# Fitting a minibinder to a proline-rich face of GloC

How do you grip a protein surface made of prolines and leucines, interspersed with polar groups? Nonpolar side chains ask for a partner of matching shape. Amides, charges and exposed backbone are content in water, and covering them costs energy unless the binder replaces the hydrogen bonds they lose.

That is our problem on the bacterial hydroxyacylglutathione hydrolase GloC, which we approach with a 72-residue minibinder.

Here is the target: MRVYSIPVGPLQANAYLLVGEGGRGVIVDPGGEPERILAEVQRVGLSPEAILLTHAHFDHVGAVGPLVEALGIPVYLHPADLPLYQNASQAAGRWGLWVPNPPEPTEPLYEGQHLDFGLGLEVLFLPGHAPGHVGFYKPGHLVSGDVLFRGGIGRYDLPGADPKALFSSLQKLLQLPPDTVVYPGHGPPTTLGEERAHNPYLG

And here is the starting binder: MLSDYKVLKISEEEFYIDVELEDLSDNGRKKQAIIVKKDYSELYLHRADGEIPSPFDLSDEEKERILRVAGL

This is the structural model for those sequences.
């Protein structure tokens, strides 16, 4: 699996292109700048089969509408985040920002779900930062969204957050192999071993 | 004690049913139930008052009551 990071929008949320067998793969968290995302899809030779969402905060969904219009691919979201998803434009407005409301998602995500797309991903339910937060895992690789960052963790003081659930989700991640590369929703990649050893919120 | 719900609106979507509720046992507070069509026992209840907190922890009996008032 090849992973391409595209920091997008005013909050610089990481959109990811996950490229697997035969150029098949997915777009994760297309938060904005749909033309830039589409140009990168072409540049890396990705044939995207789905949009996968780690959670429905507005900075992770802002380009879903334009990408569905351009590509006609399904949108995957955990149902517990549907209220956030439906309210994305209004949530952005509270931050003095604008994103369009995304179109209805077409497929649910759930704990233990297997997604092929030329990748072989497992869905991990990781609530706490958002009620429907998930991660996408395959051996050696974790798309963690906004649960775990290099040197930090997801916020748990925003509306819809649950600190007990977040720390339970972090403990679940720390049971994965320590050499697992973490692709976070913001900032640079890290590993679970590095964060276990040095993350000030984990130790 | 189970909550007492009045259905305000039902919308059927691609993979879920969206139910707007008034909780008469909670001062008429507006709530939103997301019922997943694949498994009707998978159900999430949220406040609909402009903040979107974590879903309420629901007993099986409370889930069944929401399904019943929604006609499911």

Every effect on binding that I describe comes from a calculation on computed structures, with nothing measured. We compare each mutant with the baseline, meaning the best design so far, and substitutions are always in the binder.

## The aromatic side chains

We begin with F15Y+Y16W+H46F, and the predicted effect is negative. In the baseline, the binder's loop residue Phe15 nestles against target Pro79, Leu82 and the stretch from Pro105 to Pro108. Tyr16, on strand 2, hydrogen-bonds to target Gln86 and Glu104, while His46, on strand 4, bonds to the backbone of target Ala80. With all three enlarged, the binder cannot be placed reliably. Crowding is plausible, but we can't single out a culprit.

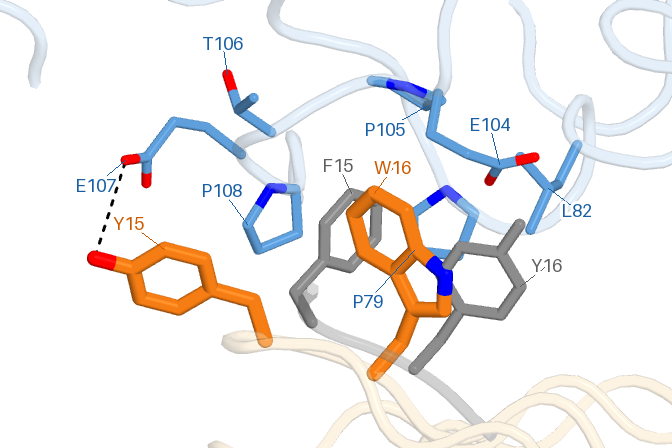
F15Y and Y16W near target Pro79, Leu82 and Glu104 to Pro108, with old side chains gray, new ones orange and target residues blue. Dashes in these pictures mark polar contacts in a single prediction; the text goes by what most predictions agree on, which may be fewer bonds.

Y44N, on strand 4, also comes out behind in the prediction. The binder's Tyr44 lies against target His78, Pro79 and Ala80. The mutant has no dependable pose to inspect, but a small, polar asparagine probably covers that patch poorly.

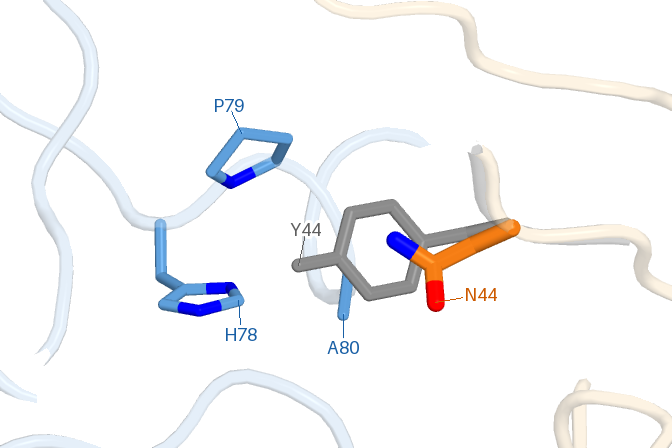
Y44N, laid onto the baseline pose, beside target His78, Pro79 and Ala80.

## The loop leading into strand 2

With E14N, the modelled interface improves. The binder's Glu14 only grazes target Thr106, whereas Asn14 hydrogen-bonds to the backbone of target Pro105. An amide can donate a hydrogen bond where a carboxylate cannot, and shedding a negative charge near target Glu104 may help too. Although binder Pro55 loses touch with target Pro131, we carry E14N forward.

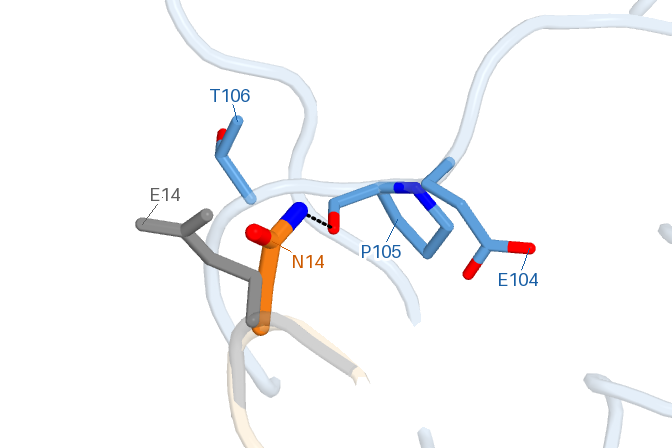
E14N with target Glu104, Pro105 and Thr106.

Next door, F15L has a strongly negative predicted effect. Leucine is still hydrophobic, yet no convincing arrangement of the complex emerges. I infer that spanning the space from target Pro79 and Leu82 to Pro108 takes the broad, flat ring of phenylalanine.

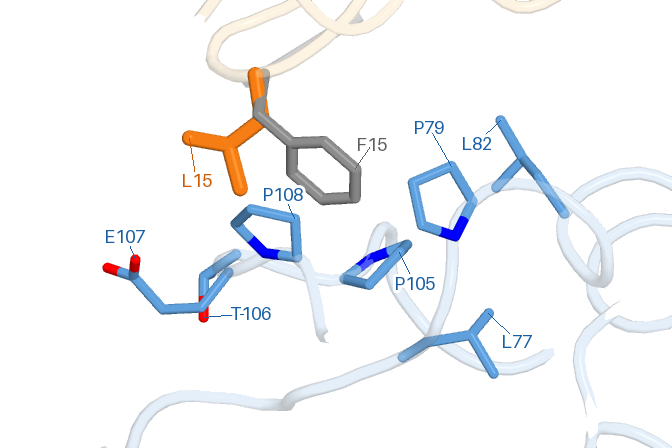
F15L amid target Leu77, Pro79, Leu82 and Pro105 to Pro108.

What about leucine one position along? Y16L comes out far behind in the prediction. The binder's Tyr16 both rests on target Leu82 and hydrogen-bonds to Gln86 and Glu104. The mutant's placement is uncertain, but a leucine side chain cannot make those bonds, which may explain the loss.

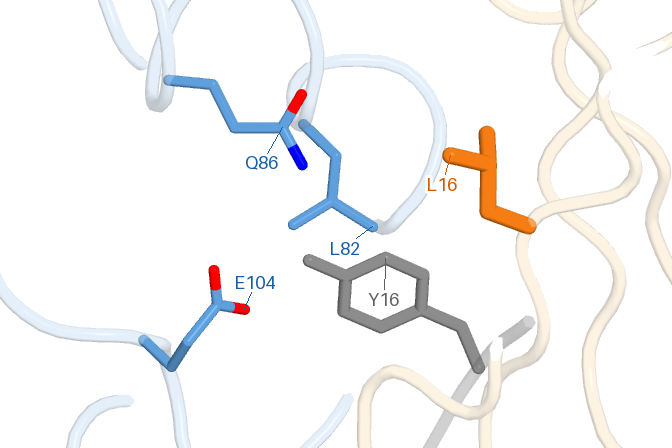
Y16L, superimposed on the baseline pose, with target Leu82, Gln86 and Glu104.

## The strands facing the target helix

Now take H46Y, on strand 4: the modelled interface improves greatly. In the current baseline, His46 simply leans on target Pro83. Tyrosine keeps that contact and hydrogen-bonds to the backbone of target Ala80. Elsewhere, binder Ile52 settles against target Leu84, and binder Pro55 returns to target Pro131. The gain could come from the bond, or from the larger ring seating the binder better, and this mutant cannot separate the two. Tyr46 joins the baseline.

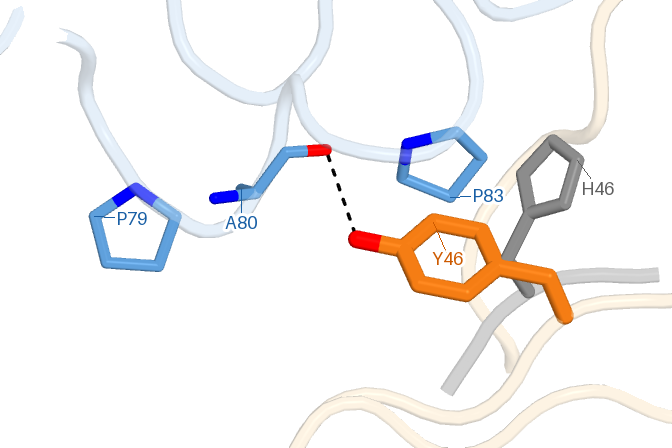
H46Y beside target Pro79, Ala80 and Pro83.

For Q32E, on strand 3, the predicted effect is large and negative. The binder's Gln32 hydrogen-bonds to target Gln86, while glutamate hardly meets either Gln86 or Pro83. The shape is nearly the same, so the likely trouble is trading a hydrogen-bond donor for a charge that prefers water. New packing, of binder Tyr46 on target Ala80 and binder Pro53 on target Leu84, doesn't compensate.

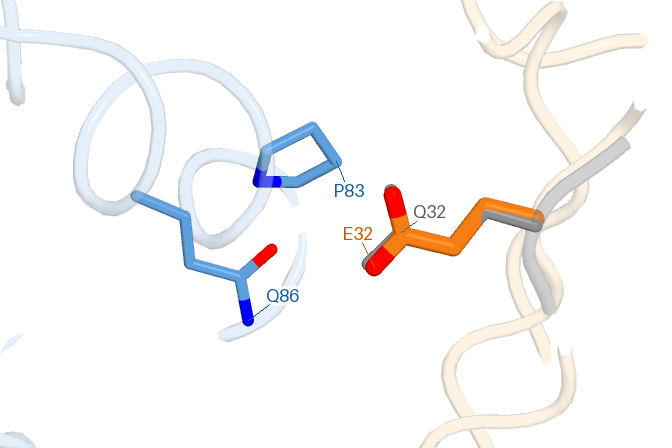
Q32E with target Pro83 and Gln86.

## The sheet and its flanking loops

The combination E13K+Y44F+P53G comes out ahead in the prediction. Lys13 touches target Glu104 as Glu13 did, but without pairing like charges. Phe44 preserves the packing on target Pro79 and Ala80. Gly53 gives up proline's contact with target Pro83 and just brushes Pro159 and Gly160. Meanwhile, binder Ser54 gains a hydrogen bond to the Gly160 backbone, and binder Gln32 now meets Pro83. Charge relief and a more pliable loop are both reasonable explanations, though neither is isolated. All three substitutions go forward.

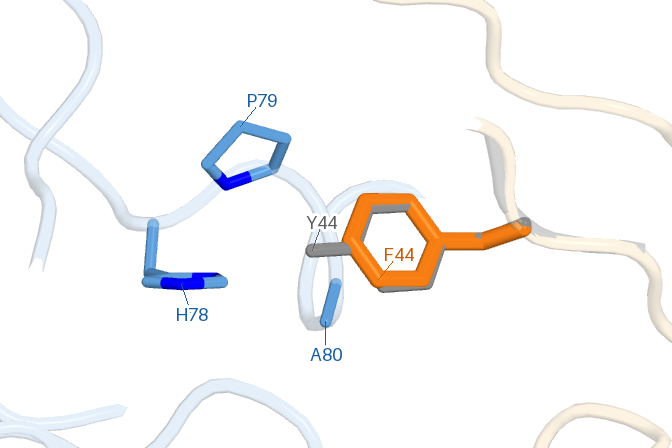
Y44F against target His78, Pro79 and Ala80.

Under N14E+D18K+I34V, the modelled interface deteriorates sharply. In the baseline, binder Asn14 bonds to the backbone of target Pro105, Asp18 on strand 2 bonds to target Gln86, and Ile34 on strand 3 covers target Leu82 and Pro83. We have undone a favorable substitution, reversed a charge and trimmed a nonpolar side chain together. No trustworthy pose results, and the blame can't be divided.

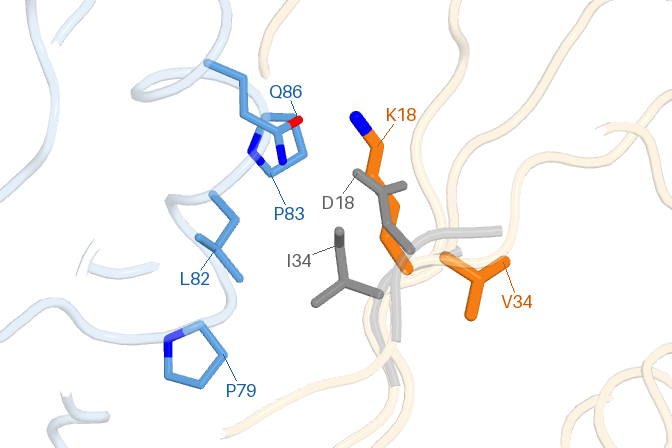
I34V and D18K, laid onto the baseline pose, with target Pro79, Leu82, Pro83 and Gln86.

F15Y+Y46H+E51V lands far behind in the prediction. Tyr15 finds a hydrogen bond to the backbone of target Leu77, but leaves Pro79 and Leu82. His46 lacks tyrosine's bond to target Ala80. In the loop after strand 4, valine gives up Glu51's salt bridge to target Arg94 and its contact with target Pro159. Any of these losses could contribute.

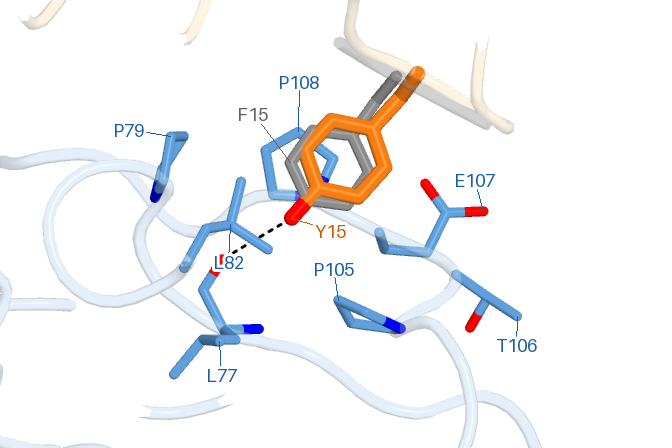
F15Y among target Leu77, Pro79, Leu82 and Pro105 to Pro108.

The predicted effect of F15A+F44R+Y46F is also strongly negative. Alanine removes the ring lying along target Pro105 to Pro108, arginine brings charge to the position facing nonpolar Pro79 and Ala80, and phenylalanine drops the hydroxyl that bonds to Ala80. The model settles on no clear pose, so these remain chemical suspicions.

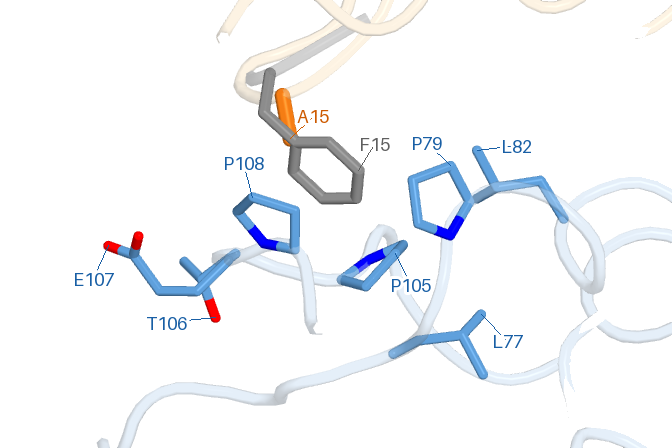
F15A, overlaid on the baseline pose, with target Leu77, Pro79, Leu82 and Pro105 to Pro108.

## Around target Leu82 and Gln86

With I34Y, the modelled interface deteriorates. Tyrosine retains isoleucine's contacts with target Leu82 and Pro83 and adds a hydrogen bond to Gln86. But look at its neighbors in the binder: Asp18 loses its own bond to Gln86, Phe15 comes off Leu82, and Gln32 comes off Pro83. The bulkier residue appears to gain its contact at their expense.

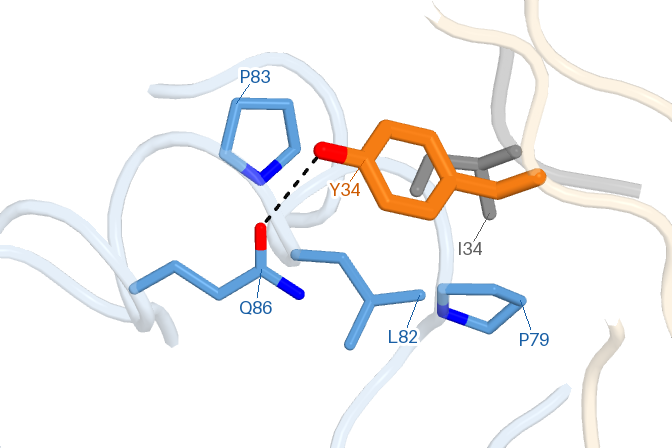
I34Y beside target Pro79, Leu82, Pro83 and Gln86.

Back in the loop, F15N falls far behind in the prediction. We get no reliable complex, and a short amide is presumably a poor replacement for a ring pressed against the target's prolines and Leu82. Together with F15L, this suggests that the position needs size and shape as well as nonpolar character.

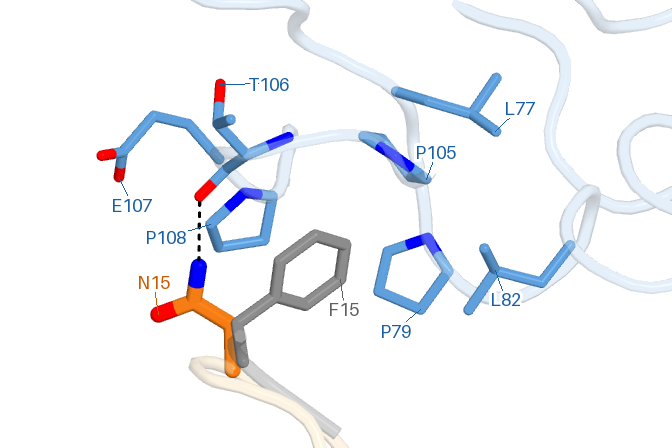
F15N with target Leu77, Pro79, Leu82 and Pro105 to Pro108.

When we combine K13A+Q32M+S54A, the modelled interface deteriorates severely. The new side chains still touch target Glu104, Pro83 and Gly160, respectively. What disappears is polar chemistry: lysine's charge, Gln32's bond to target Gln86, and Ser54's bonds to the backbone of target Gly160 and Ala161. Binder Asp18 also lets go of Gln86, and binder Ile34 of Pro83. Contact alone seems insufficient, though we can't say which substitution matters most.

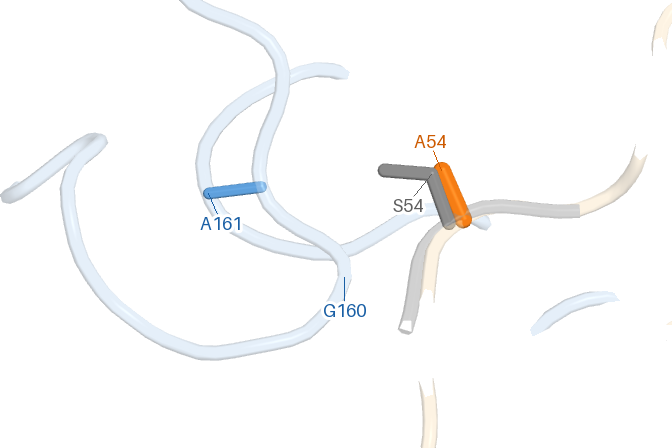
S54A next to target Gly160 and Ala161.

## Strand 4 and the adjoining loop

On its own, Y46F comes out about level in the prediction, so the baseline keeps tyrosine. Phenylalanine loses the hydrogen bond to target Ala80 while still resting on Ala80 and Pro83. That suggests the earlier gain over histidine owes more to the six-membered ring than to the hydroxyl.

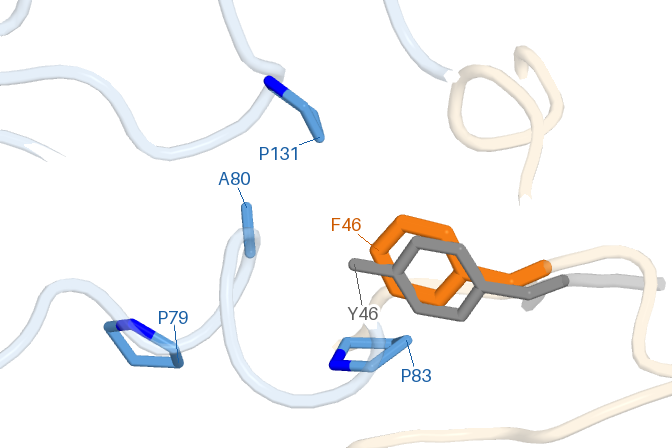
Y46F with target Pro79, Ala80, Pro83 and Pro131.

For I52D, the predicted effect is roughly neutral, and we retain isoleucine. The binder's Ile52 sits against target Pro83 and Leu84 and shares a backbone-to-backbone hydrogen bond with target Gly160. Aspartate merely skims Gly160, while binder Glu51 loses target Pro159 and binder Ser54 loses its bond to target Ala161. The contacts don't explain why this costs so little.

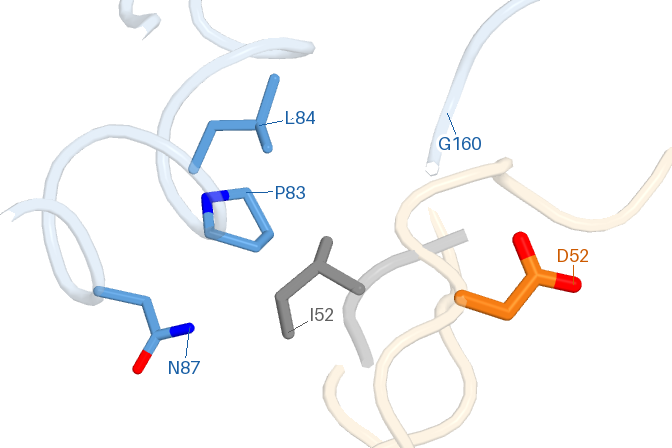
I52D near target Pro83, Leu84, Asn87 and Gly160.

## The whole interface

Our best design carries E13K+E14N+Y44F+H46Y+P53G. It comes out far ahead of the start in the prediction, and its interface is modelled with confidence.

Here is its sequence: MLSDYKVLKISEKNFYIDVELEDLSDNGRKKQAIIVKKDYSELFLYRADGEIGSPFDLSDEEKERILRVAGL

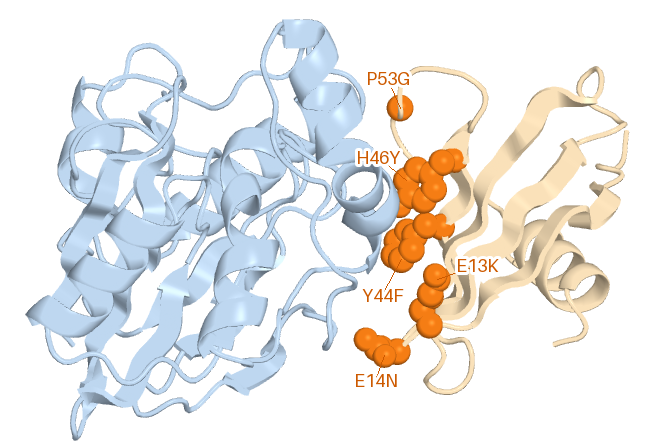
The final complex, with the target pale blue, the binder pale orange and the side chains that differ from the start as orange spheres.

So what does this target want from a binder? The predictions favor aromatic rings over its proline-rich surface: phenylalanine at binder position 15, tyrosine at 16, and either one at 44 and 46. Around target Gln86, they favor hydrogen bonds from Tyr16, Asp18 and a neutral Gln32, with a compact Ile34 alongside.

At the edges, they favor Asn14 against the target backbone. Lysine at binder position 13, Glu51 facing target Arg94, and Gly53 and Ser54 near target Gly160 also belong to the preferred design, although their evidence comes only from combined substitutions. Position 52 appears more forgiving.

The predictions warn against replacing the rings at 15, 16 or 44 with smaller nonaromatic side chains, putting a negative charge at 32, or adding bulk at 34 for a hydrogen bond that comes at the cost of its neighbors' contacts.